The target was a DUF5071 domain-containing protein from Anoxybacillus: MELSEVKRLMKNLSWNMPQEVQLSAIRELTTIDDEYTPLLIQDTEKHCWENAVKVLNKIGYPRNRLAIPCLIELMQDMNWPGVPTAIEILKSIDKSVIVPHIEASLIKAAEDDDRMWIGGIQRLIDILQISESDFHDKEVYKLLKLSDW

The starting design was a minibinder of 85 residues: QKLDKRILKTKSGFTILVVIDPDDLDTIIVTITNDKTGNTVEVKVPDGEVKTVTVDGKTFVIDADLGINKQDDRYFIFVKIAILP

A model of the two together, with the target as the first chain:
Amino acid sequence: MELSEVKRLMKNLSWNMPQEVQLSAIRELTTIDDEYTPLLIQDTEKHCWENAVKVLNKIGYPRNRLAIPCLIELMQDMNWPGVPTAIEILKSIDKSVIVPHIEASLIKAAEDDDRMWIGGIQRLIDILQISESDFHDKEVYKLLKLSDW
Amino acid sequence: QKLDKRILKTKSGFTILVVIDPDDLDTIIVTITNDKTGNTVEVKVPDGEVKTVTVDGKTFVIDADLGINKQDDRYFIFVKIAILP
């Protein structure tokens, strides 16, 4: 499937579309090339993300591996409807794959002073049962203390 | 019609209630309470706007957006709150 068709279908993930249009888009987008999977979140709006995460869940690991950072970005607001499904996806992936992405996200969240995102990542790693001993860089683990949430 | 409600807590003892204004579905009502003093400030944040409020010397920058699923009338709040030093 070409990129222009992928972008067209991604607009149909929006809550503003009729339900049957949303469901059809979810089915069709499960066939996209792995390299396009991050675009489901990066190149869409908040109204698309619940359905985007459903697509990523249907695609499954390892095809969705390039979208792992995007799933962690959703932890900026743990209340958004796609977050429970995003956590299910991440929980199904081996910790050794997830931890480097957690570390990269913590560094970026600290650089951006995004303390709510740091708090969301703390809750994520608690759910995934990731501890300090699982971190490759213990100094990155210390960034979790920056959250005031 | 399902209207989102959020309760956020800070480590410094503030409780932040975020609801959709039942009289204006394009507006979010944010209520910040210092749990230690009981002092409370309420602010209305129209969709996509940023508001700043101070409670007992602590300043909060509130960036709130609404999400609407028109197919099942679900209203969601995406909120980012920064606490200024």

The site combined exposed tryptophans with charged and polar groups, many of them on loops. In one region, target Trp15, Trp80 and Pro81 met binder Phe76, with binder Asn69 also against Trp15 and binder Phe78 against Trp80 and Lys46. In another, target Trp149 lay against binder Leu8, Thr10, Ile16, Ile81 and Ile83, while binder Lys11 hydrogen-bonded to the adjoining target backbone. Binder Arg6, Asp65 and Lys80 formed salt bridges with target Asp77, Lys46 and Asp114, respectively.

All structures and binding outcomes here were computed, and none came from an experiment. Each design was made from the best one so far, the incumbent, and was compared with it.

Following p.Asn69Ile, the binder was predicted to bind more weakly than the starting design. Binder Asn69, on strand 6, had rested against target Trp15, and isoleucine did the same. Elsewhere, however, binder Gln71 lost its packing against target Gln19, and binder Val79 lost its backbone hydrogen bond to target Asp77. A hydrophobic side chain is a natural partner for tryptophan, but this branched one may have shifted the surrounding fit. Asparagine was kept.

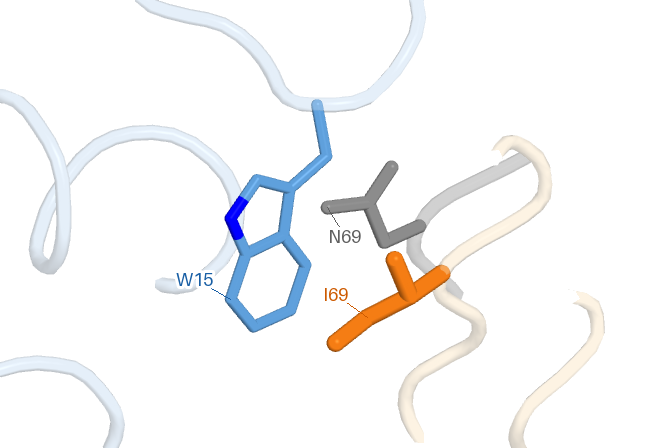
The p.Asn69Ile mutation is shown beside target Trp15, with the old side chain in gray, the new one in orange and the target in blue. These views use one predicted model apiece and draw its polar contacts as dashes; a bond that most other predictions lack is treated as absent in the text.

With p.Arg6Thr in place, the binder underperformed the incumbent in the predictions. From strand 1, binder Arg6 had formed a salt bridge with target Asp77 and lain against target Asn79. Threonine, short and uncharged, only grazed Asn79. The position seemed to need arginine's reach, its positive charge or both, and the mutation was dropped.

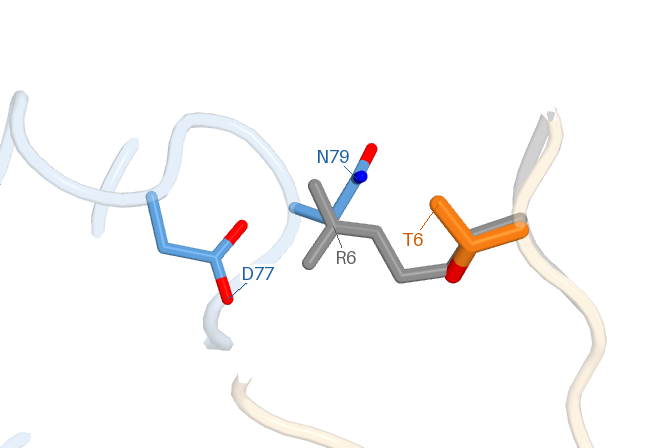
The p.Arg6Thr mutation is shown with target Asp77 and Asn79.

The computed binding outcome for p.Asn69Trp, relative to the incumbent, was a loss. Tryptophan preserved the contact with target Trp15 and added target His47, and binder Gln71 also came to lie against Trp15. In exchange, Gln71 gave up its hydrogen bond to the backbone of target Met17 and its contact with target Gln19, and the backbone bond from binder Val79 to target Asp77 disappeared. Both replacements for Asn69 had thus disturbed some of the same interactions, suggesting that the compact, polar original suited its surroundings better.

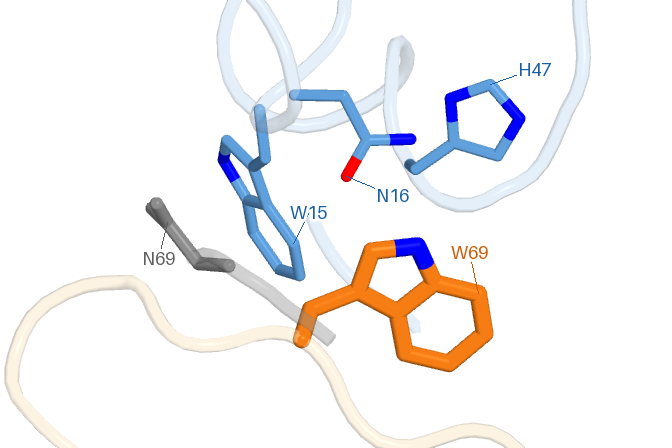
The p.Asn69Trp mutation is shown with target Trp15, Asn16 and His47.

The p.Leu66His variant was predicted to lose affinity for the target. Neither leucine nor histidine at this strand 6 position did more than brush target His47, but the neighboring binder Asp65 lost its salt bridge to target Lys46. Side chains alternate between the faces of a strand, so a polar ring here may have unsettled the binder's own packing and affected the interface indirectly. Leucine stayed.

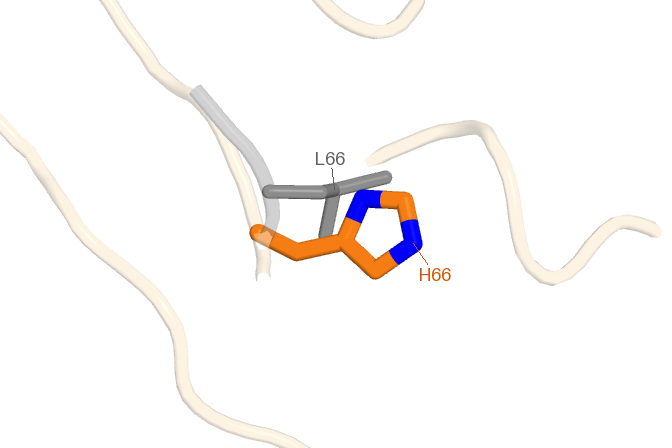
The p.Leu66His mutation is shown, with no target residue near enough to be drawn.

The modelled effect of p.Ile77Arg on binding was strongly negative. On strand 7, both the old and the new residue made only marginal contact with target Asp77 and Asn79, so the added charge found no salt bridge. Binder Asp4 also lost its hydrogen bond to target Asn79. That alone hardly explained so large a loss; one possibility was that isoleucine, which favors strands and packs well, had been supporting the binder's fold. The design was discarded.

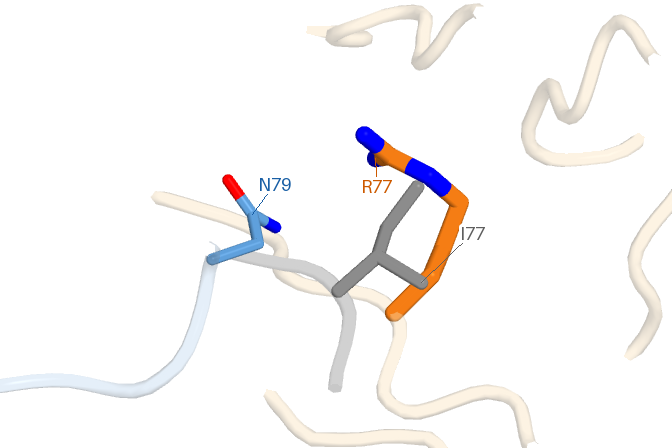
The p.Ile77Arg mutation is shown with target Asn79.

Following p.Val79Lys and p.Ile83Arg together, the binder was expected to bind far more weakly. Both positions lay on strand 7. Binder Val79 had made a backbone hydrogen bond to target Asp77, whereas lysine merely skimmed target Trp80. Binder Ile83 had packed against target Trp149, whereas arginine hardly reached target Asp113. Binder Ser12 gained a hydrogen bond to target Asp148, but binder Lys11 lost its packing against target Ser147, and binder Gln71 let go of target Met17 and Gln19. Exchanging hydrophobic strand residues for long, charged ones apparently altered how the binder sat, although the loss could not be assigned to either mutation alone. Neither was kept.

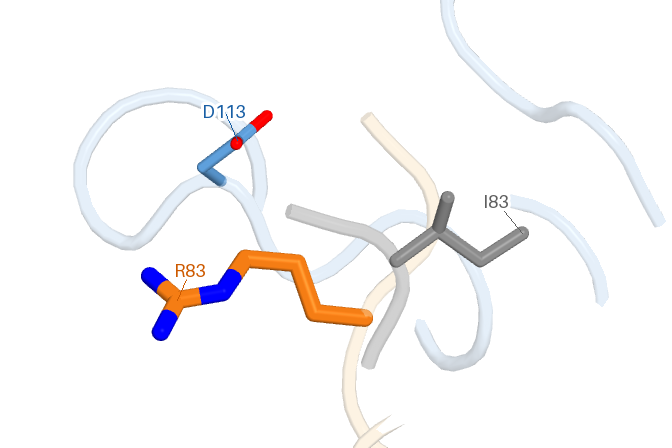
The p.Ile83Arg mutation is shown with target Asp113, the old binder being superimposed on the new pose.

With p.Phe76Ile in place, the binder roughly matched the incumbent in predicted binding. The phenylalanine on strand 7 had spanned target Trp15, Trp80 and Pro81, while isoleucine retained only Trp15. Hydrogen bonds from binder Asp4 to target Asn79 and from binder Gln71 to target Met17 also vanished. The contacts did not explain why this cost so little, though hydrophobic cover for Trp15 may have been the position's main job. A tie did not displace the incumbent, so phenylalanine remained.

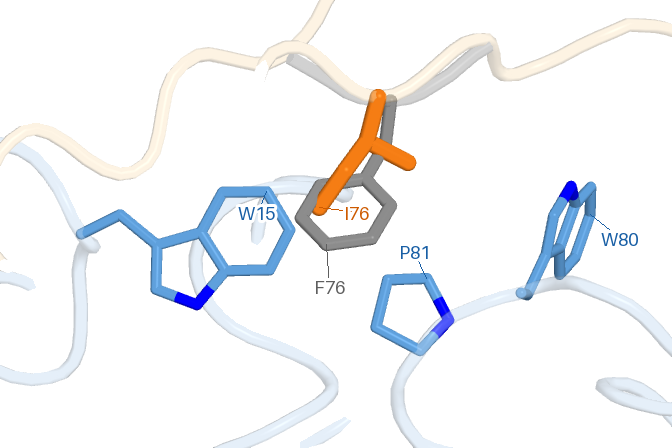
The p.Phe76Ile mutation is shown with target Trp15, Trp80 and Pro81.

For p.Asp65Tyr, the computed binding outcome against the incumbent was a wash. The aspartate on strand 6 had formed a salt bridge with target Lys46. Tyrosine instead hydrogen-bonded to that lysine and packed against it. Lysine offers both a charged tip and a hydrocarbon stem, and one way of engaging it seemed about as useful as the other. The starting design remained the incumbent.

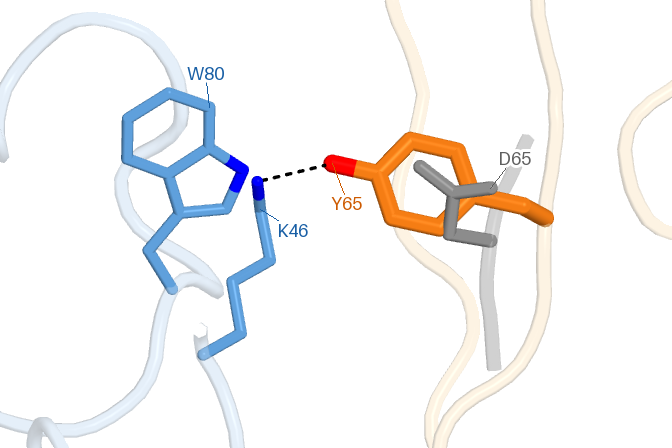
The p.Asp65Tyr mutation is shown with target Lys46 and Trp80.

The p.Gly67Met variant was predicted to gain affinity for the target. Having no side chain, the glycine on strand 6 had scarcely met target Trp15, His47 and Trp80. Methionine packed against target Trp15, Lys46 and His47, and further contacts appeared between binder Lys11 and target Trp149 and between binder Phe78 and target Asn79. The flexible, nonpolar chain probably filled space that had been left vacant, with enough benefit to outweigh the loss of the salt bridge from binder Asp65 to target Lys46. This design became the incumbent.

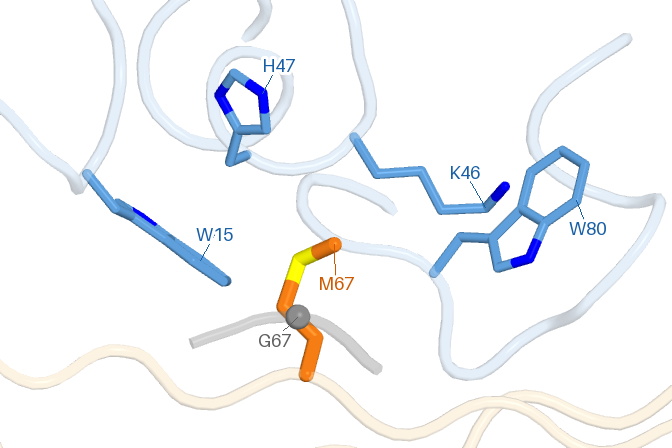
The p.Gly67Met mutation is shown with target Trp15, Lys46, His47 and Trp80.

The joint effect of p.Val19Glu and p.Met67Trp on modelled binding was negative. Tryptophan at binder position 67 kept target Lys46 and His47 but lost Trp15, and a new hydrogen bond from binder Lys80 to target Gln76 did not rescue the design. Binder position 19, on strand 2, had no persistent target contact before or after. The rigid ring may have fitted less well than methionine, or the glutamate may have strained the fold; the paired change could not separate these explanations. Both mutations were set aside.

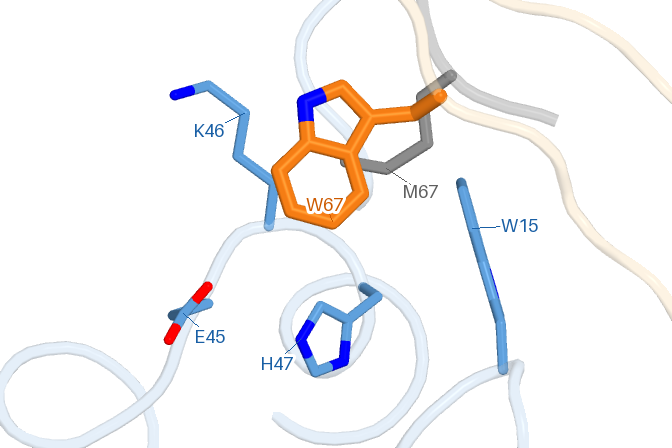
The p.Met67Trp mutation is shown with target Trp15, Glu45, Lys46 and His47.

Following p.Lys80Ser and p.Ile81Phe, both on strand 7, predicted binding was far weaker. Binder Lys80 had paired with target Asp114, whereas serine lost that salt bridge and made only glancing contact with target Met116. Phenylalanine at binder position 81 lay against target Trp149, as isoleucine had. The missing charge pair was the most visible explanation, but the bulkier ring might also have contributed, and neither mutation was carried forward.

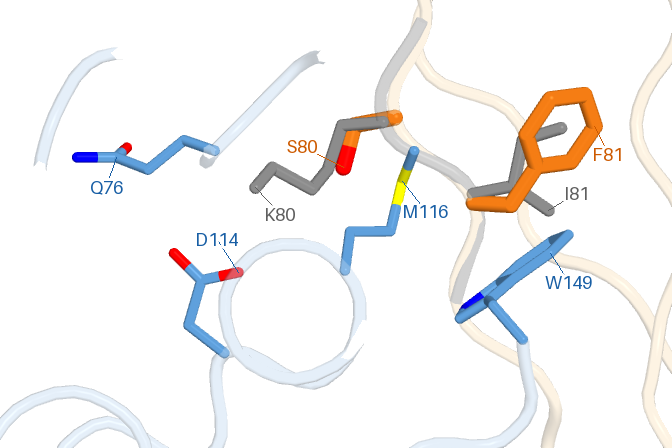
The p.Lys80Ser and p.Ile81Phe mutations are shown with target Gln76, Asp114, Met116 and Trp149.

With p.Phe76Tyr in place, the binder was computed to perform about as well as the incumbent. In this background binder Phe76 packed only against target Trp15, and tyrosine did likewise, its hydroxyl adding no hydrogen bond to the target. Taken with the earlier isoleucine result, this suggested that several sizeable side chains could supply the needed nonpolar surface. Phenylalanine was retained.

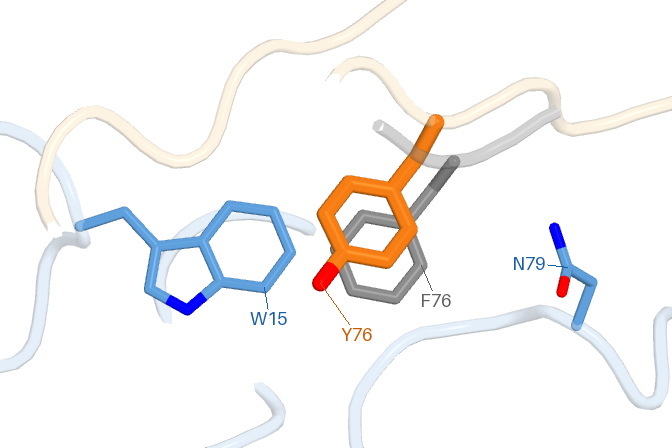
The p.Phe76Tyr mutation is shown with target Trp15 and Asn79.

The predicted binding outcome for p.Asp65Glu was a gain over the incumbent. Binder Asp65 had lacked a stable target contact since the arrival of Met67, and glutamate restored the salt bridge to target Lys46. It carries the same charge on a chain longer by a methylene group, which probably supplied the reach that this arrangement required. The mutation joined Met67 in the new incumbent, illustrating why the neighbors of an accepted change deserve another look.

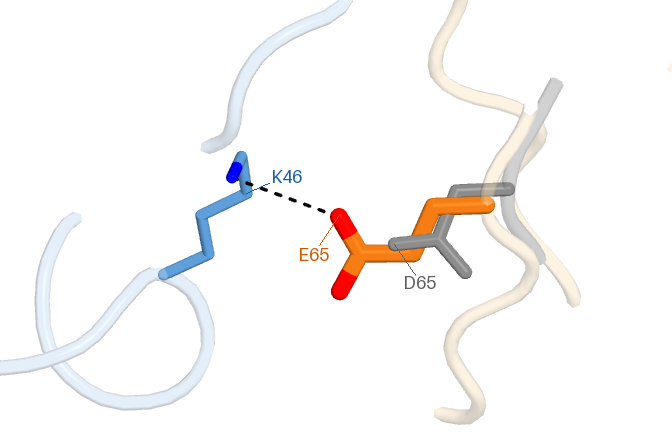
The p.Asp65Glu mutation is shown with target Lys46.

The p.Asn34Asp variant was expected to keep roughly the affinity of the incumbent. This strand 3 position made no lasting contact with the target as either asparagine or aspartate. A similarly shaped residue with no partner across the interface apparently had little to alter, despite its added charge, and it was not adopted.

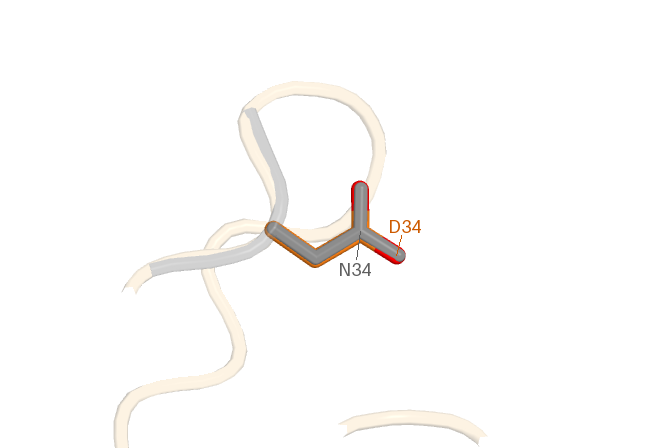
The p.Asn34Asp mutation is shown, with no target residue close enough to appear.

The combined effect of p.Val18Leu and p.Gln71Asn on computed binding was positive. Binder position 18, on strand 2, had no consistent target contact in either form. In a loop, binder Gln71 had hydrogen-bonded to the backbone of target Met17 and packed against target Gln19, while the shorter asparagine only brushed target Trp15, Met17, Gln19 and Gln22. These contacts did not account for the improvement. Leucine might have improved the binder's internal packing, or asparagine might have eased the loop, but neither was tested alone. Both entered the incumbent.

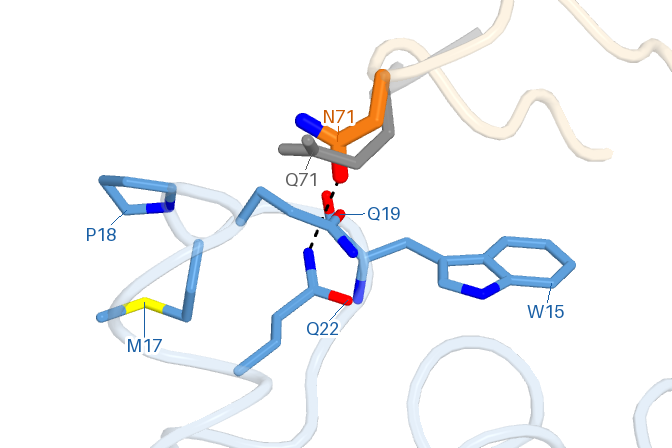
The p.Gln71Asn mutation is shown with target Trp15, Met17, Pro18, Gln19 and Gln22.

Following p.Ile81Tyr, the binder was predicted to bind about as strongly as before. Isoleucine had rested against target Trp149, whereas tyrosine lay against target Met116 and Asp148. Binder Leu8, Thr10 and Ile16 lost Trp149 as well. In return, binder Lys11 and Lys80 gained hydrogen bonds to target Ser147 and Gln76, respectively, and binder Lys70 met target Asn16. The new interactions seemed to offset the disrupted hydrophobic cluster without improving on it, so isoleucine stayed.

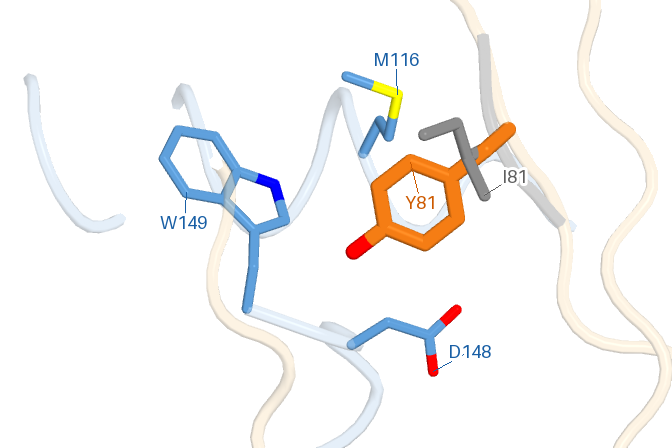
The p.Ile81Tyr mutation is shown with target Met116, Asp148 and Trp149.

The best design overall carried p.Val18Leu, p.Asp65Glu, p.Gly67Met and p.Gln71Asn. Its predicted binding was far better than that of the starting design, and its interface was modelled with confidence.

Its sequence was: QKLDKRILKTKSGFTILLVIDPDDLDTIIVTITNDKTGNTVEVKVPDGEVKTVTVDGKTFVIDAELMINKNDDRYFIFVKIAILP

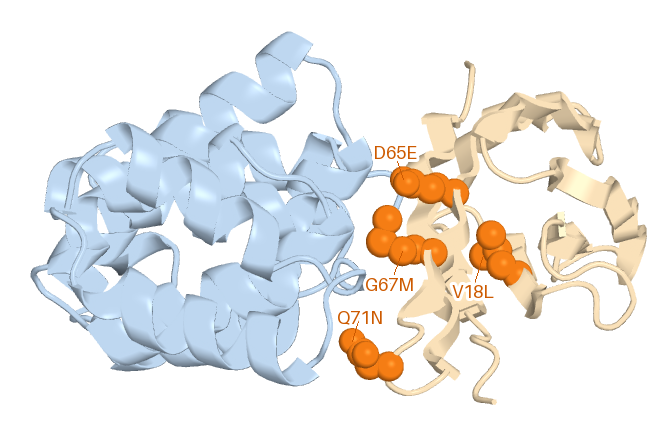
The whole final complex is shown with the target in pale blue, the binder in pale orange and the side chains that differ from the start as orange spheres.

Against this target, the predictions favored a binder that covered the exposed tryptophans and reached the charges around them. The clearest gains came on binder strand 6: a flexible, nonpolar methionine at 67 against target Trp15, Lys46 and His47, accompanied by an acid at 65 long enough to pair with Lys46. Binder position 69 did best as a compact asparagine, while 76 accepted phenylalanine, tyrosine or isoleucine against target Trp15. Binder Leu18 and Asn71 were favored as a pair, for reasons that remained unclear.

Binder strand 7 carried much of the remaining interface. Its Phe78 lay against target Lys46, Asn79, Trp80 and Pro81, and its Ile77 and Val79 made backbone hydrogen bonds to target Asn79 and Asp77. Long, basic side chains at binder positions 6, 74 and 80 paired with target Asp77, Glu50 and Asp114, respectively, although 74 was never varied. Target Trp149 met a largely nonpolar patch of binder Leu8, Thr10, Ile16, Ile81 and Ile83, with binder Lys11 holding the adjacent backbone.

The predictions disfavored threonine in place of binder Arg6, histidine at 66 and bulky hydrophobic residues at 69. They penalized most heavily the designs that put positive charges in place of strand 7's hydrophobic residues, at 77 alone or at 79 and 83 together, and the one that shortened Lys80 while enlarging Ile81. On the whole, they favored charge where it could reach an opposite charge, and added bulk where the target appeared to leave room for it.